Engineer: The target is acetone carboxylase from Actinomycetes.

Target sequence: MPACQTRPVSDRESPAICAAKGCRAAAIWAVVWNNPKLHAPDREKVWVACDEHKQPLADHLAVRSFLKRVEPLRAAD

Starting antibody Fv: VH: QVQLVQSGAEVKKPGSSVKVSCKASGGTSEDTITHWVRQAPGQGLEWIGRIIDSSGDTNYNQKFKGRATITADKSTSTAYMELSSLRSEDTAVYYCAREDFDLGSPYDYWGQGTLVTVSS VL: QIQLTQSPSSLSASVGDRVTITCSASSSIKSLYWYQQKPGKAPKAWISYAKFLDSGVPSRFSGSGSGTDYTLTISSLQPEDFATYYCQQLSSSPDTFGGGTKVEIK

This is the structural model for those sequences.
Amino acid sequence: MPACQTRPVSDRESPAICAAKGCRAAAIWAVVWNNPKLHAPDREKVWVACDEHKQPLADHLAVRSFLKRVEPLRAAD
Amino acid sequence: QVQLVQSGAEVKKPGSSVKVSCKASGGTSEDTITHWVRQAPGQGLEWIGRIIDSSGDTNYNQKFKGRATITADKSTSTAYMELSSLRSEDTAVYYCAREDFDLGSPYDYWGQGTLVTVSS
Amino acid sequence: QIQLTQSPSSLSASVGDRVTITCSASSSIKSLYWYQQKPGKAPKAWISYAKFLDSGVPSRFSGSGSGTDYTLTISSLQPEDFATYYCQQLSSSPDTFGGGTKVEIK
């Protein structure tokens, strides 16, 4: 199984950690994707990413046609 | 920790087929992709194709389309690559490599390689 | 199909030397990956996304580049660094590798 598929408990209390292997930077982006050969079109999976890894992870998914969008990780009150 | 363990070396005659297995210890996930890559003696790396293990979706290098068949058995976490109509030029080490979409490198895990020797 | 041309195909250098390997793509790619292969062993992931060192890779290694031109640099060559290094793209099917650069220690 891949590493955690969900965001950590509350970003308001502790920062999420970038999903890139070996990265320990705080995540500030949500990279939203699915596998269209496996998932229904409305299913969304999220990788959280730091500023440095946001684009490389998005590009990796885009090559496979898995990428949906990249958006700021919500810092909800 | 994932380990990919491949079947043992094979000696084959021209015109026959070979089927190499690649078992993932620690299982597979819904997003796992298994790639097959070969390396002829003293040569570089050549991509054969890949399978999305969970769905069975495949994509092949056109060079091998019609001769290569990649399959996966989810219940045993094992992928297979079969190459038919073997020729001496197919003598190579055949590797499986795994992509999990949770990591930086797409080919994070490699099997130990399977030497296939094609000789009369 | 995107061709990757590595240069040089081989080199000999002394311990402590700075070594640079290049990889040029026939058309623009989004990312480049590097692998280290020692004789008789499977390739190992080495550098991802052109510049990020994989786990366990010594900090003397670095990667750079974008578009069509990429480099792998070893700042101070060590005896354990002799190997063949391959670049890889998977921006366009089929996945392709460079021809490799064999690094030998004098």

Analyst: All structures and binding outcomes here are computed predictions, not measurements.

Engineer: Numbering runs sequentially along each chain, with H: and L: marking the antibody's heavy and light chains and target residues unprefixed. What does H:Thr28Val + L:Tyr49Asp do?

Analyst: H:Thr28 in CDR-H1 has no stable contact, while L:Tyr49 in CDR-L2 rests on the target's helical Pro56 and His60. Predicted binding is reduced, and no reliable pose emerges. Losing the aromatic packing may be responsible, but the two mutations cannot be separated.

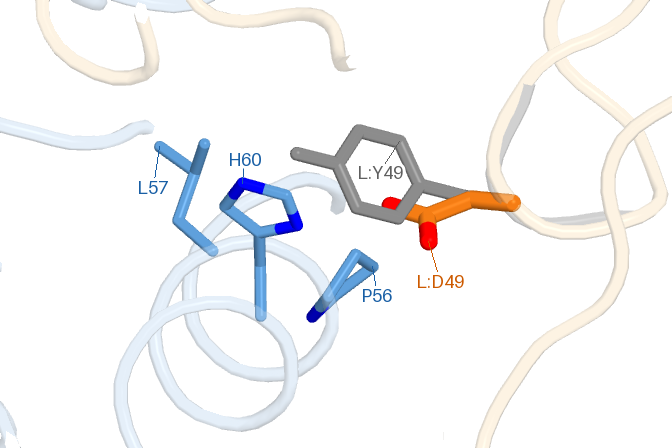
L:Tyr49Asp is overlaid on the parent's pose near Pro56, Leu57 and His60, with the old side chain gray, the new one orange and target residues blue. These views use one predicted model apiece and draw its polar contacts as dashes; some don't hold up in repeat predictions, and the text doesn't count them.

Engineer: And H:Phe101Gly, in CDR-H3?

Analyst: The phenylalanine packs against Trp47, His60, Arg64 and Phe66, with a backbone hydrogen bond to Trp47. This mutant has reduced predicted binding and an uncertain placement. This parent probably depends on the ring to fill that largely aromatic patch.

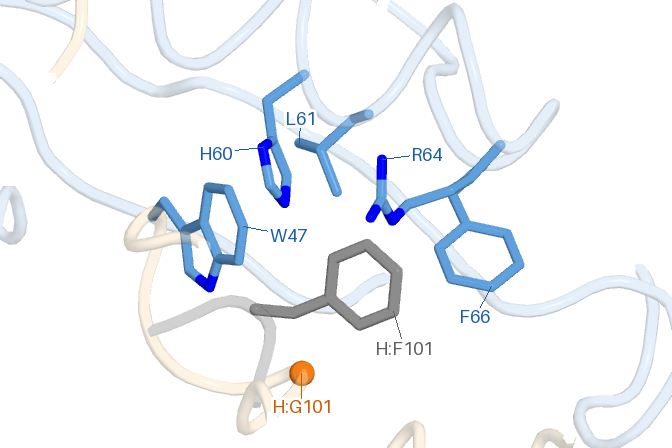
H:Phe101Gly is shown among Trp47, His60, Leu61, Arg64 and Phe66.

Engineer: What about H:Ser29Thr?

Analyst: This CDR-H1 serine makes no lasting contact. Predicted binding is unchanged, so the parent stays. H:Ser105 now touches Lys21, but the threonine finds no steady partner, which may be why its extra methyl matters little.

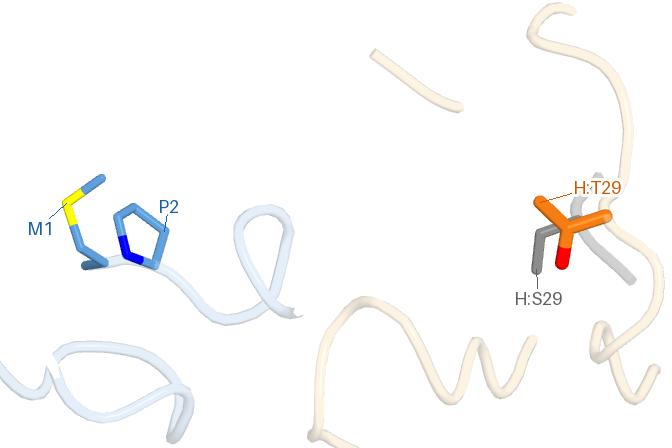
H:Ser29Thr appears with the target's Met1 and Pro2.

Engineer: How does L:Tyr49Glu fare?

Analyst: It replaces the ring lying on Pro56 and His60, and predicted binding is reduced. The modelled complex is unreliable, but an acid here plausibly both sacrifices packing and repels nearby Asp59.

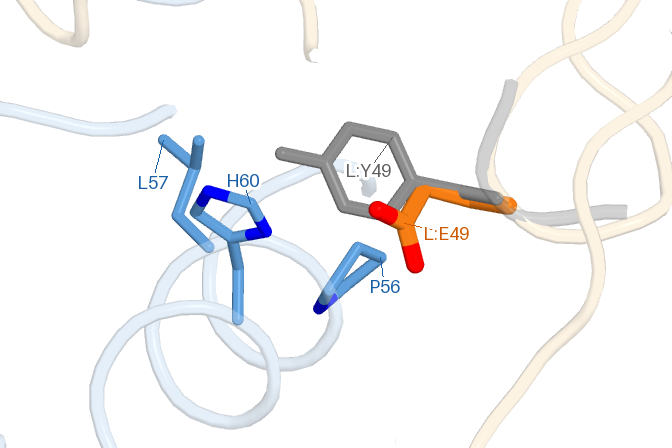
L:Tyr49Glu is overlaid on the parent's pose beside Pro56, Leu57 and His60.

Engineer: And L:Tyr49Arg?

Analyst: The same Pro56 and His60 contacts are at stake. Predicted binding is unchanged, and tyrosine stays. In a shifted pose, arginine forms a salt bridge with Asp59 and touches Val63, while L:Lys30 hydrogen-bonds to Ser65. The H:Asp57–Lys37 and H:Asp108–Lys21 salt bridges disappear, so gains and losses seem to cancel.

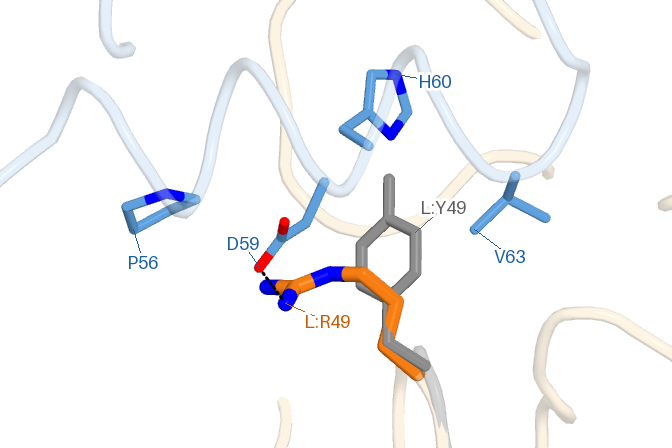
L:Tyr49Arg is shown with Pro56, Asp59, His60 and Val63, with the parent overlaid on the new pose.

Engineer: What happens with H:Glu99Leu?

Analyst: This CDR-H3 glutamate hydrogen-bonds to His60 and pairs with Arg64. Leucine reduces predicted binding, leaving no trustworthy pose. The likely cause is that a hydrocarbon side chain can supply neither polar interaction.

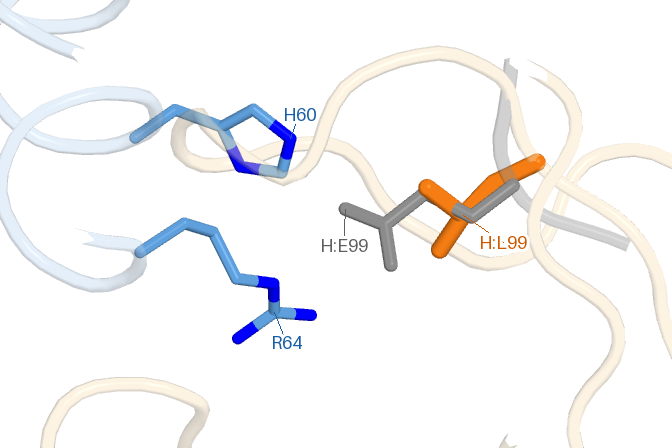
H:Glu99Leu is overlaid on the parent's pose next to His60 and Arg64.

Engineer: What about H:Ser54Glu, in CDR-H2?

Analyst: The serine lies against Leu38 in a target loop. Predicted binding is improved, and this mutant becomes the parent. Glutamate touches the same leucine, so the contacts do not explain the gain.

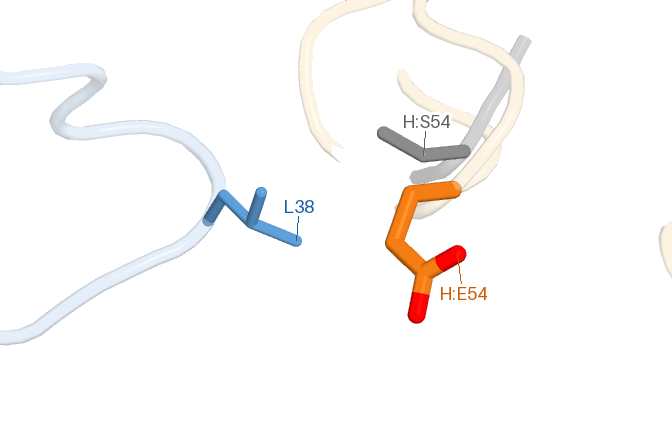
H:Ser54Glu is shown beside Leu38.

Engineer: And H:Asp57Tyr, in the same CDR?

Analyst: The aspartate sits against Lys37 and forms a salt bridge with it. With tyrosine, predicted binding is reduced. Its placement is uncertain, but a neutral ring presumably cannot replace the charge pair.

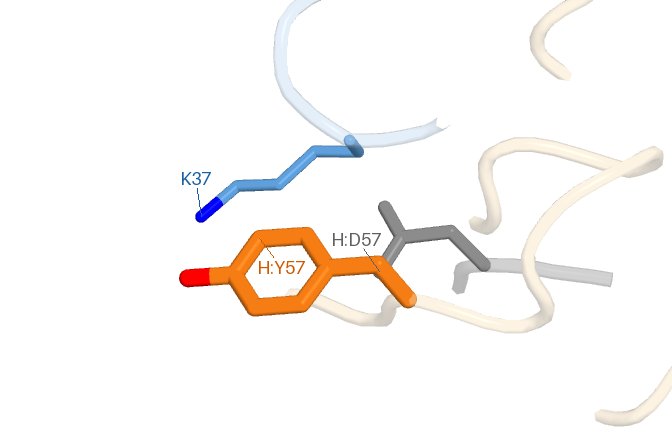
H:Asp57Tyr appears next to Lys37.

Engineer: What does H:Glu30Trp do?

Analyst: This CDR-H1 glutamate packs against Leu38 and His39, hydrogen-bonds to His39, and forms salt bridges with Arg43 and Lys45. Predicted binding is sharply reduced, with no dependable pose. A bulky, uncharged indole probably suits this basic patch poorly.

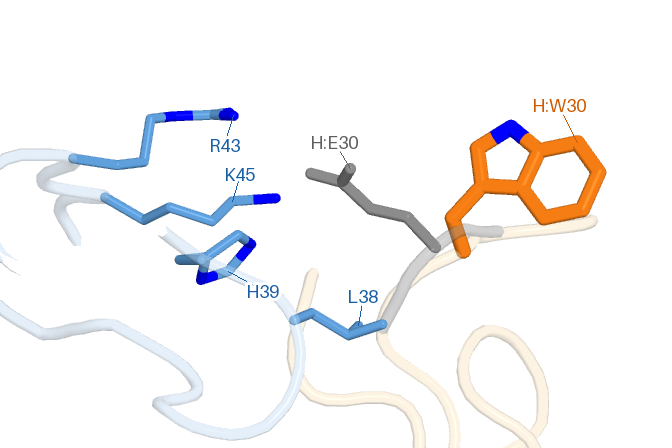
H:Glu30Trp is shown with Leu38, His39, Arg43 and Lys45.

Engineer: How about L:Ser31Val?

Analyst: The serine, in CDR-L1, only grazes Pro56. Predicted binding is greatly improved, making this the new parent. Valine settles against Asp59 and Val63, while L:Tyr49 gains a hydrogen bond to His60 and L:Asp95 a salt bridge to Arg64. A small hydrophobic group seems to seat the light chain better on the helix.

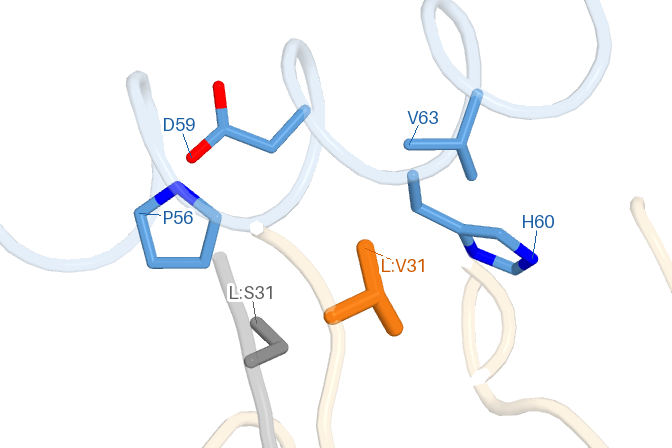
L:Ser31Val appears alongside Pro56, Asp59, His60 and Val63.

Engineer: And H:Asp31Thr, in CDR-H1?

Analyst: The aspartate touches Trp33, hydrogen-bonds to His39 and pairs with Lys45. The mutation leaves predicted binding unchanged and is not kept. Threonine packs against Trp33 and Phe66, and H:Asp102 takes over the Lys45 salt bridge, which may compensate.

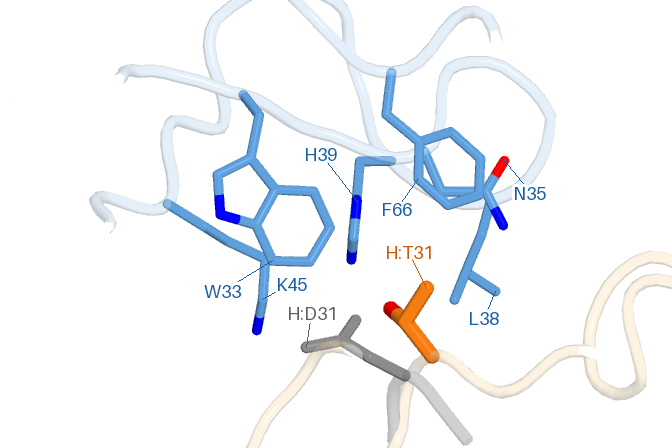
H:Asp31Thr is shown with target residues including Trp33, His39, Lys45 and Phe66.

Engineer: What does H:Phe101Gly do in the current parent?

Analyst: Here the ring contacts Trp33, Trp47, Leu61, Arg64 and Phe66. This time predicted binding is unchanged, and phenylalanine stays. Glycine retains the backbone hydrogen bond to Trp47, though the H:Glu99–His60 and L:Asp95–Arg64 links are lost. Perhaps H:Glu54 and L:Val31 leave this parent less reliant on the ring.

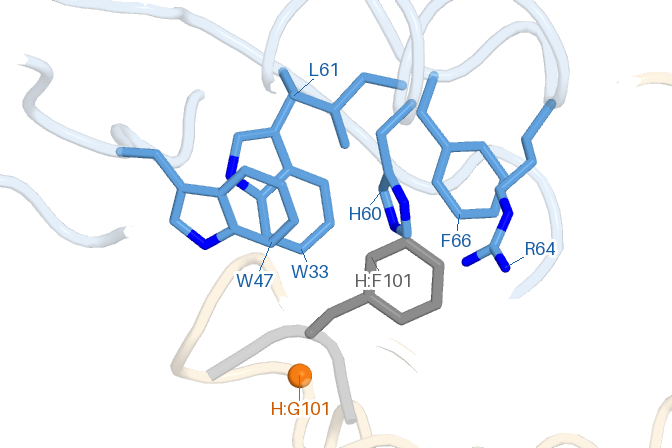
H:Phe101Gly appears among Trp33, Trp47, His60, Leu61, Arg64 and Phe66.

Engineer: What about H:Ile33Met + L:Pro94Ala?

Analyst: Neither original residue, in CDR-H1 and CDR-L3 respectively, touches the target consistently. Together the mutations improve predicted binding, and both are carried forward. Methionine reaches Arg64 and Phe66, alanine makes no steady contact, and H:Asp31 gains a hydrogen bond to Asn35. The longer, flexible methionine may help, but neither mutation is tested alone.

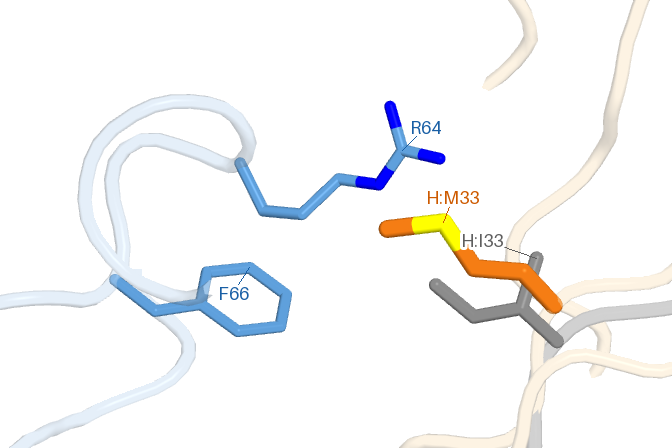
H:Ile33Met is shown beside Arg64 and Phe66.

Engineer: And H:Gly104Val, in CDR-H3?

Analyst: Glycine just brushes Ala19, Trp47 and Leu57. Predicted binding comes out unchanged, so the parent stands. Valine packs against those residues and Ala20, and its backbone hydrogen-bonds to that of Lys21. The contacts do not explain why this brings no benefit.

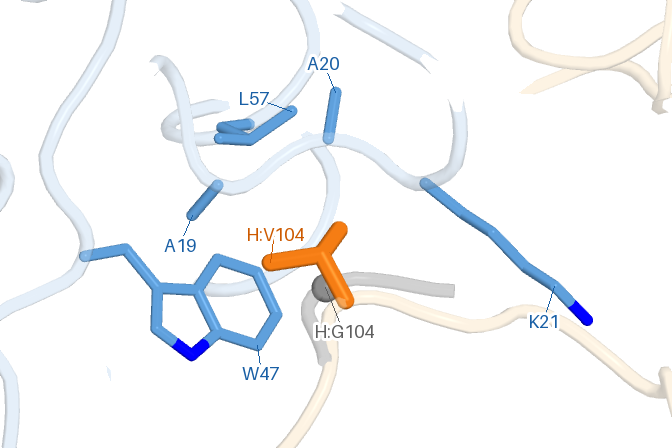
H:Gly104Val appears with Ala19, Ala20, Lys21, Trp47 and Leu57.

Engineer: How does H:Phe101Ala + L:Lys30Ala fare?

Analyst: The phenylalanine lies among Trp33, Trp47, Leu61, Arg64 and Phe66, and the CDR-L1 lysine rests on Asp59. Predicted binding is reduced for the pair. H:Ala101 keeps only Trp33, L:Ala30 still touches Asp59, and H:Met33 loses Arg64. New hydrogen bonds elsewhere apparently fail to compensate. The cost could come from the missing ring, the missing charge near Asp59, or both.

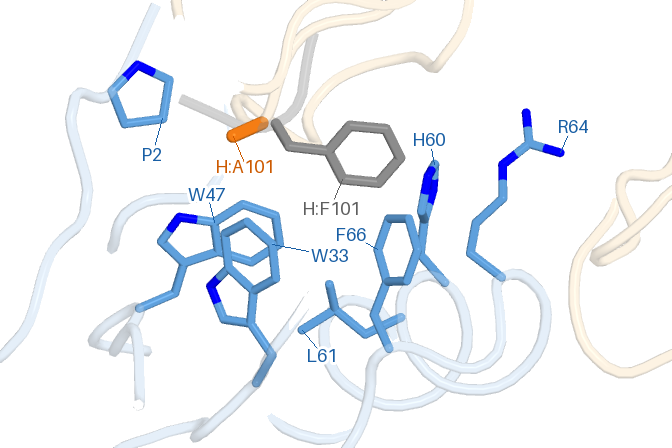
H:Phe101Ala is shown with target residues including Trp33, Trp47, Leu61, Arg64 and Phe66.

Engineer: What happens with L:Val31Ser?

Analyst: Valine sits against Asp59 and Val63. Restoring serine reduces predicted binding, so valine stays. Serine only skims Asp59 and His60, although L:Ser91 and L:Ser92 gain backbone hydrogen bonds to Arg64 and Val63. This again suggests that the helix favors nonpolar packing here.

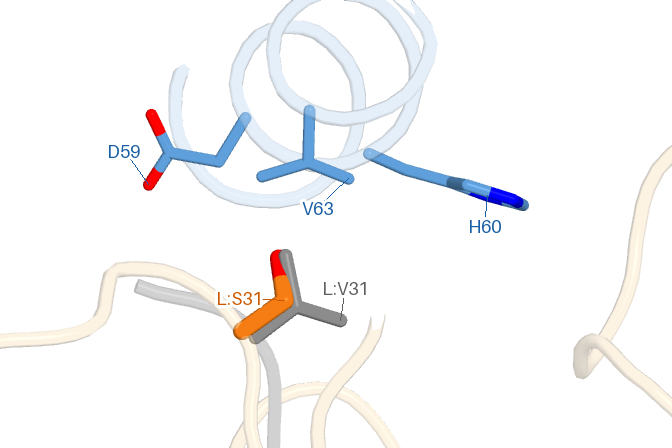
L:Val31Ser appears beside Asp59, His60 and Val63.

Engineer: Which design ranks highest overall?

Analyst: The one carrying H:Ile33Met + H:Ser54Glu + L:Ser31Val + L:Pro94Ala. Its predicted binding is greatly improved over the start, and its interface is modelled with confidence.

Its sequence: VH: QVQLVQSGAEVKKPGSSVKVSCKASGGTSEDTMTHWVRQAPGQGLEWIGRIIDESGDTNYNQKFKGRATITADKSTSTAYMELSSLRSEDTAVYYCAREDFDLGSPYDYWGQGTLVTVSS VL: QIQLTQSPSSLSASVGDRVTITCSASSSIKVLYWYQQKPGKAPKAWISYAKFLDSGVPSRFSGSGSGTDYTLTISSLQPEDFATYYCQQLSSSADTFGGGTKVEIK

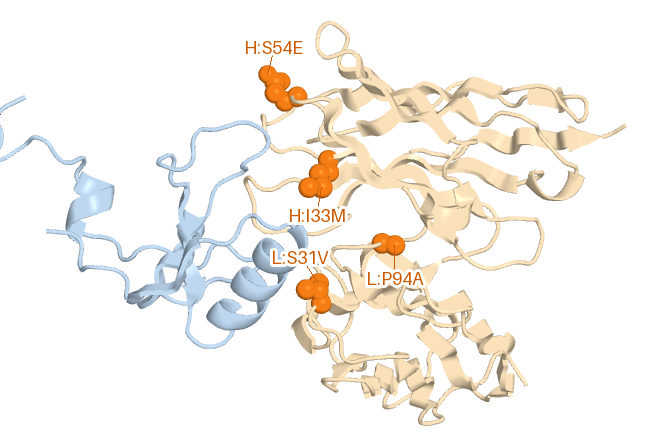
The whole final complex shows the target in pale blue and the binder in pale orange, with side chains that differ from the start as orange spheres.

Engineer: What does this target want from a binder?

Analyst: The predictions favor acids facing its basic residues: H:Glu30 at His39 and Lys45, H:Asp57 at Lys37, and H:Glu99 at His60 and Arg64. Along the helix, they favor a small hydrophobic side chain at L:31 and tyrosine at L:49, where arginine is tolerated. They also prefer glutamate at H:54, for unclear reasons, and H:Met33 together with L:Ala94. Phenylalanine at H:101 is the safer choice for the patch around Trp47 and Phe66, although its importance depends on the parent.

They argue against acids at L:49, serine at L:31, and bulky neutral replacements for the acids at H:57, H:99 and especially H:30. Extra contacts alone, as with H:Val104, need not improve predicted binding.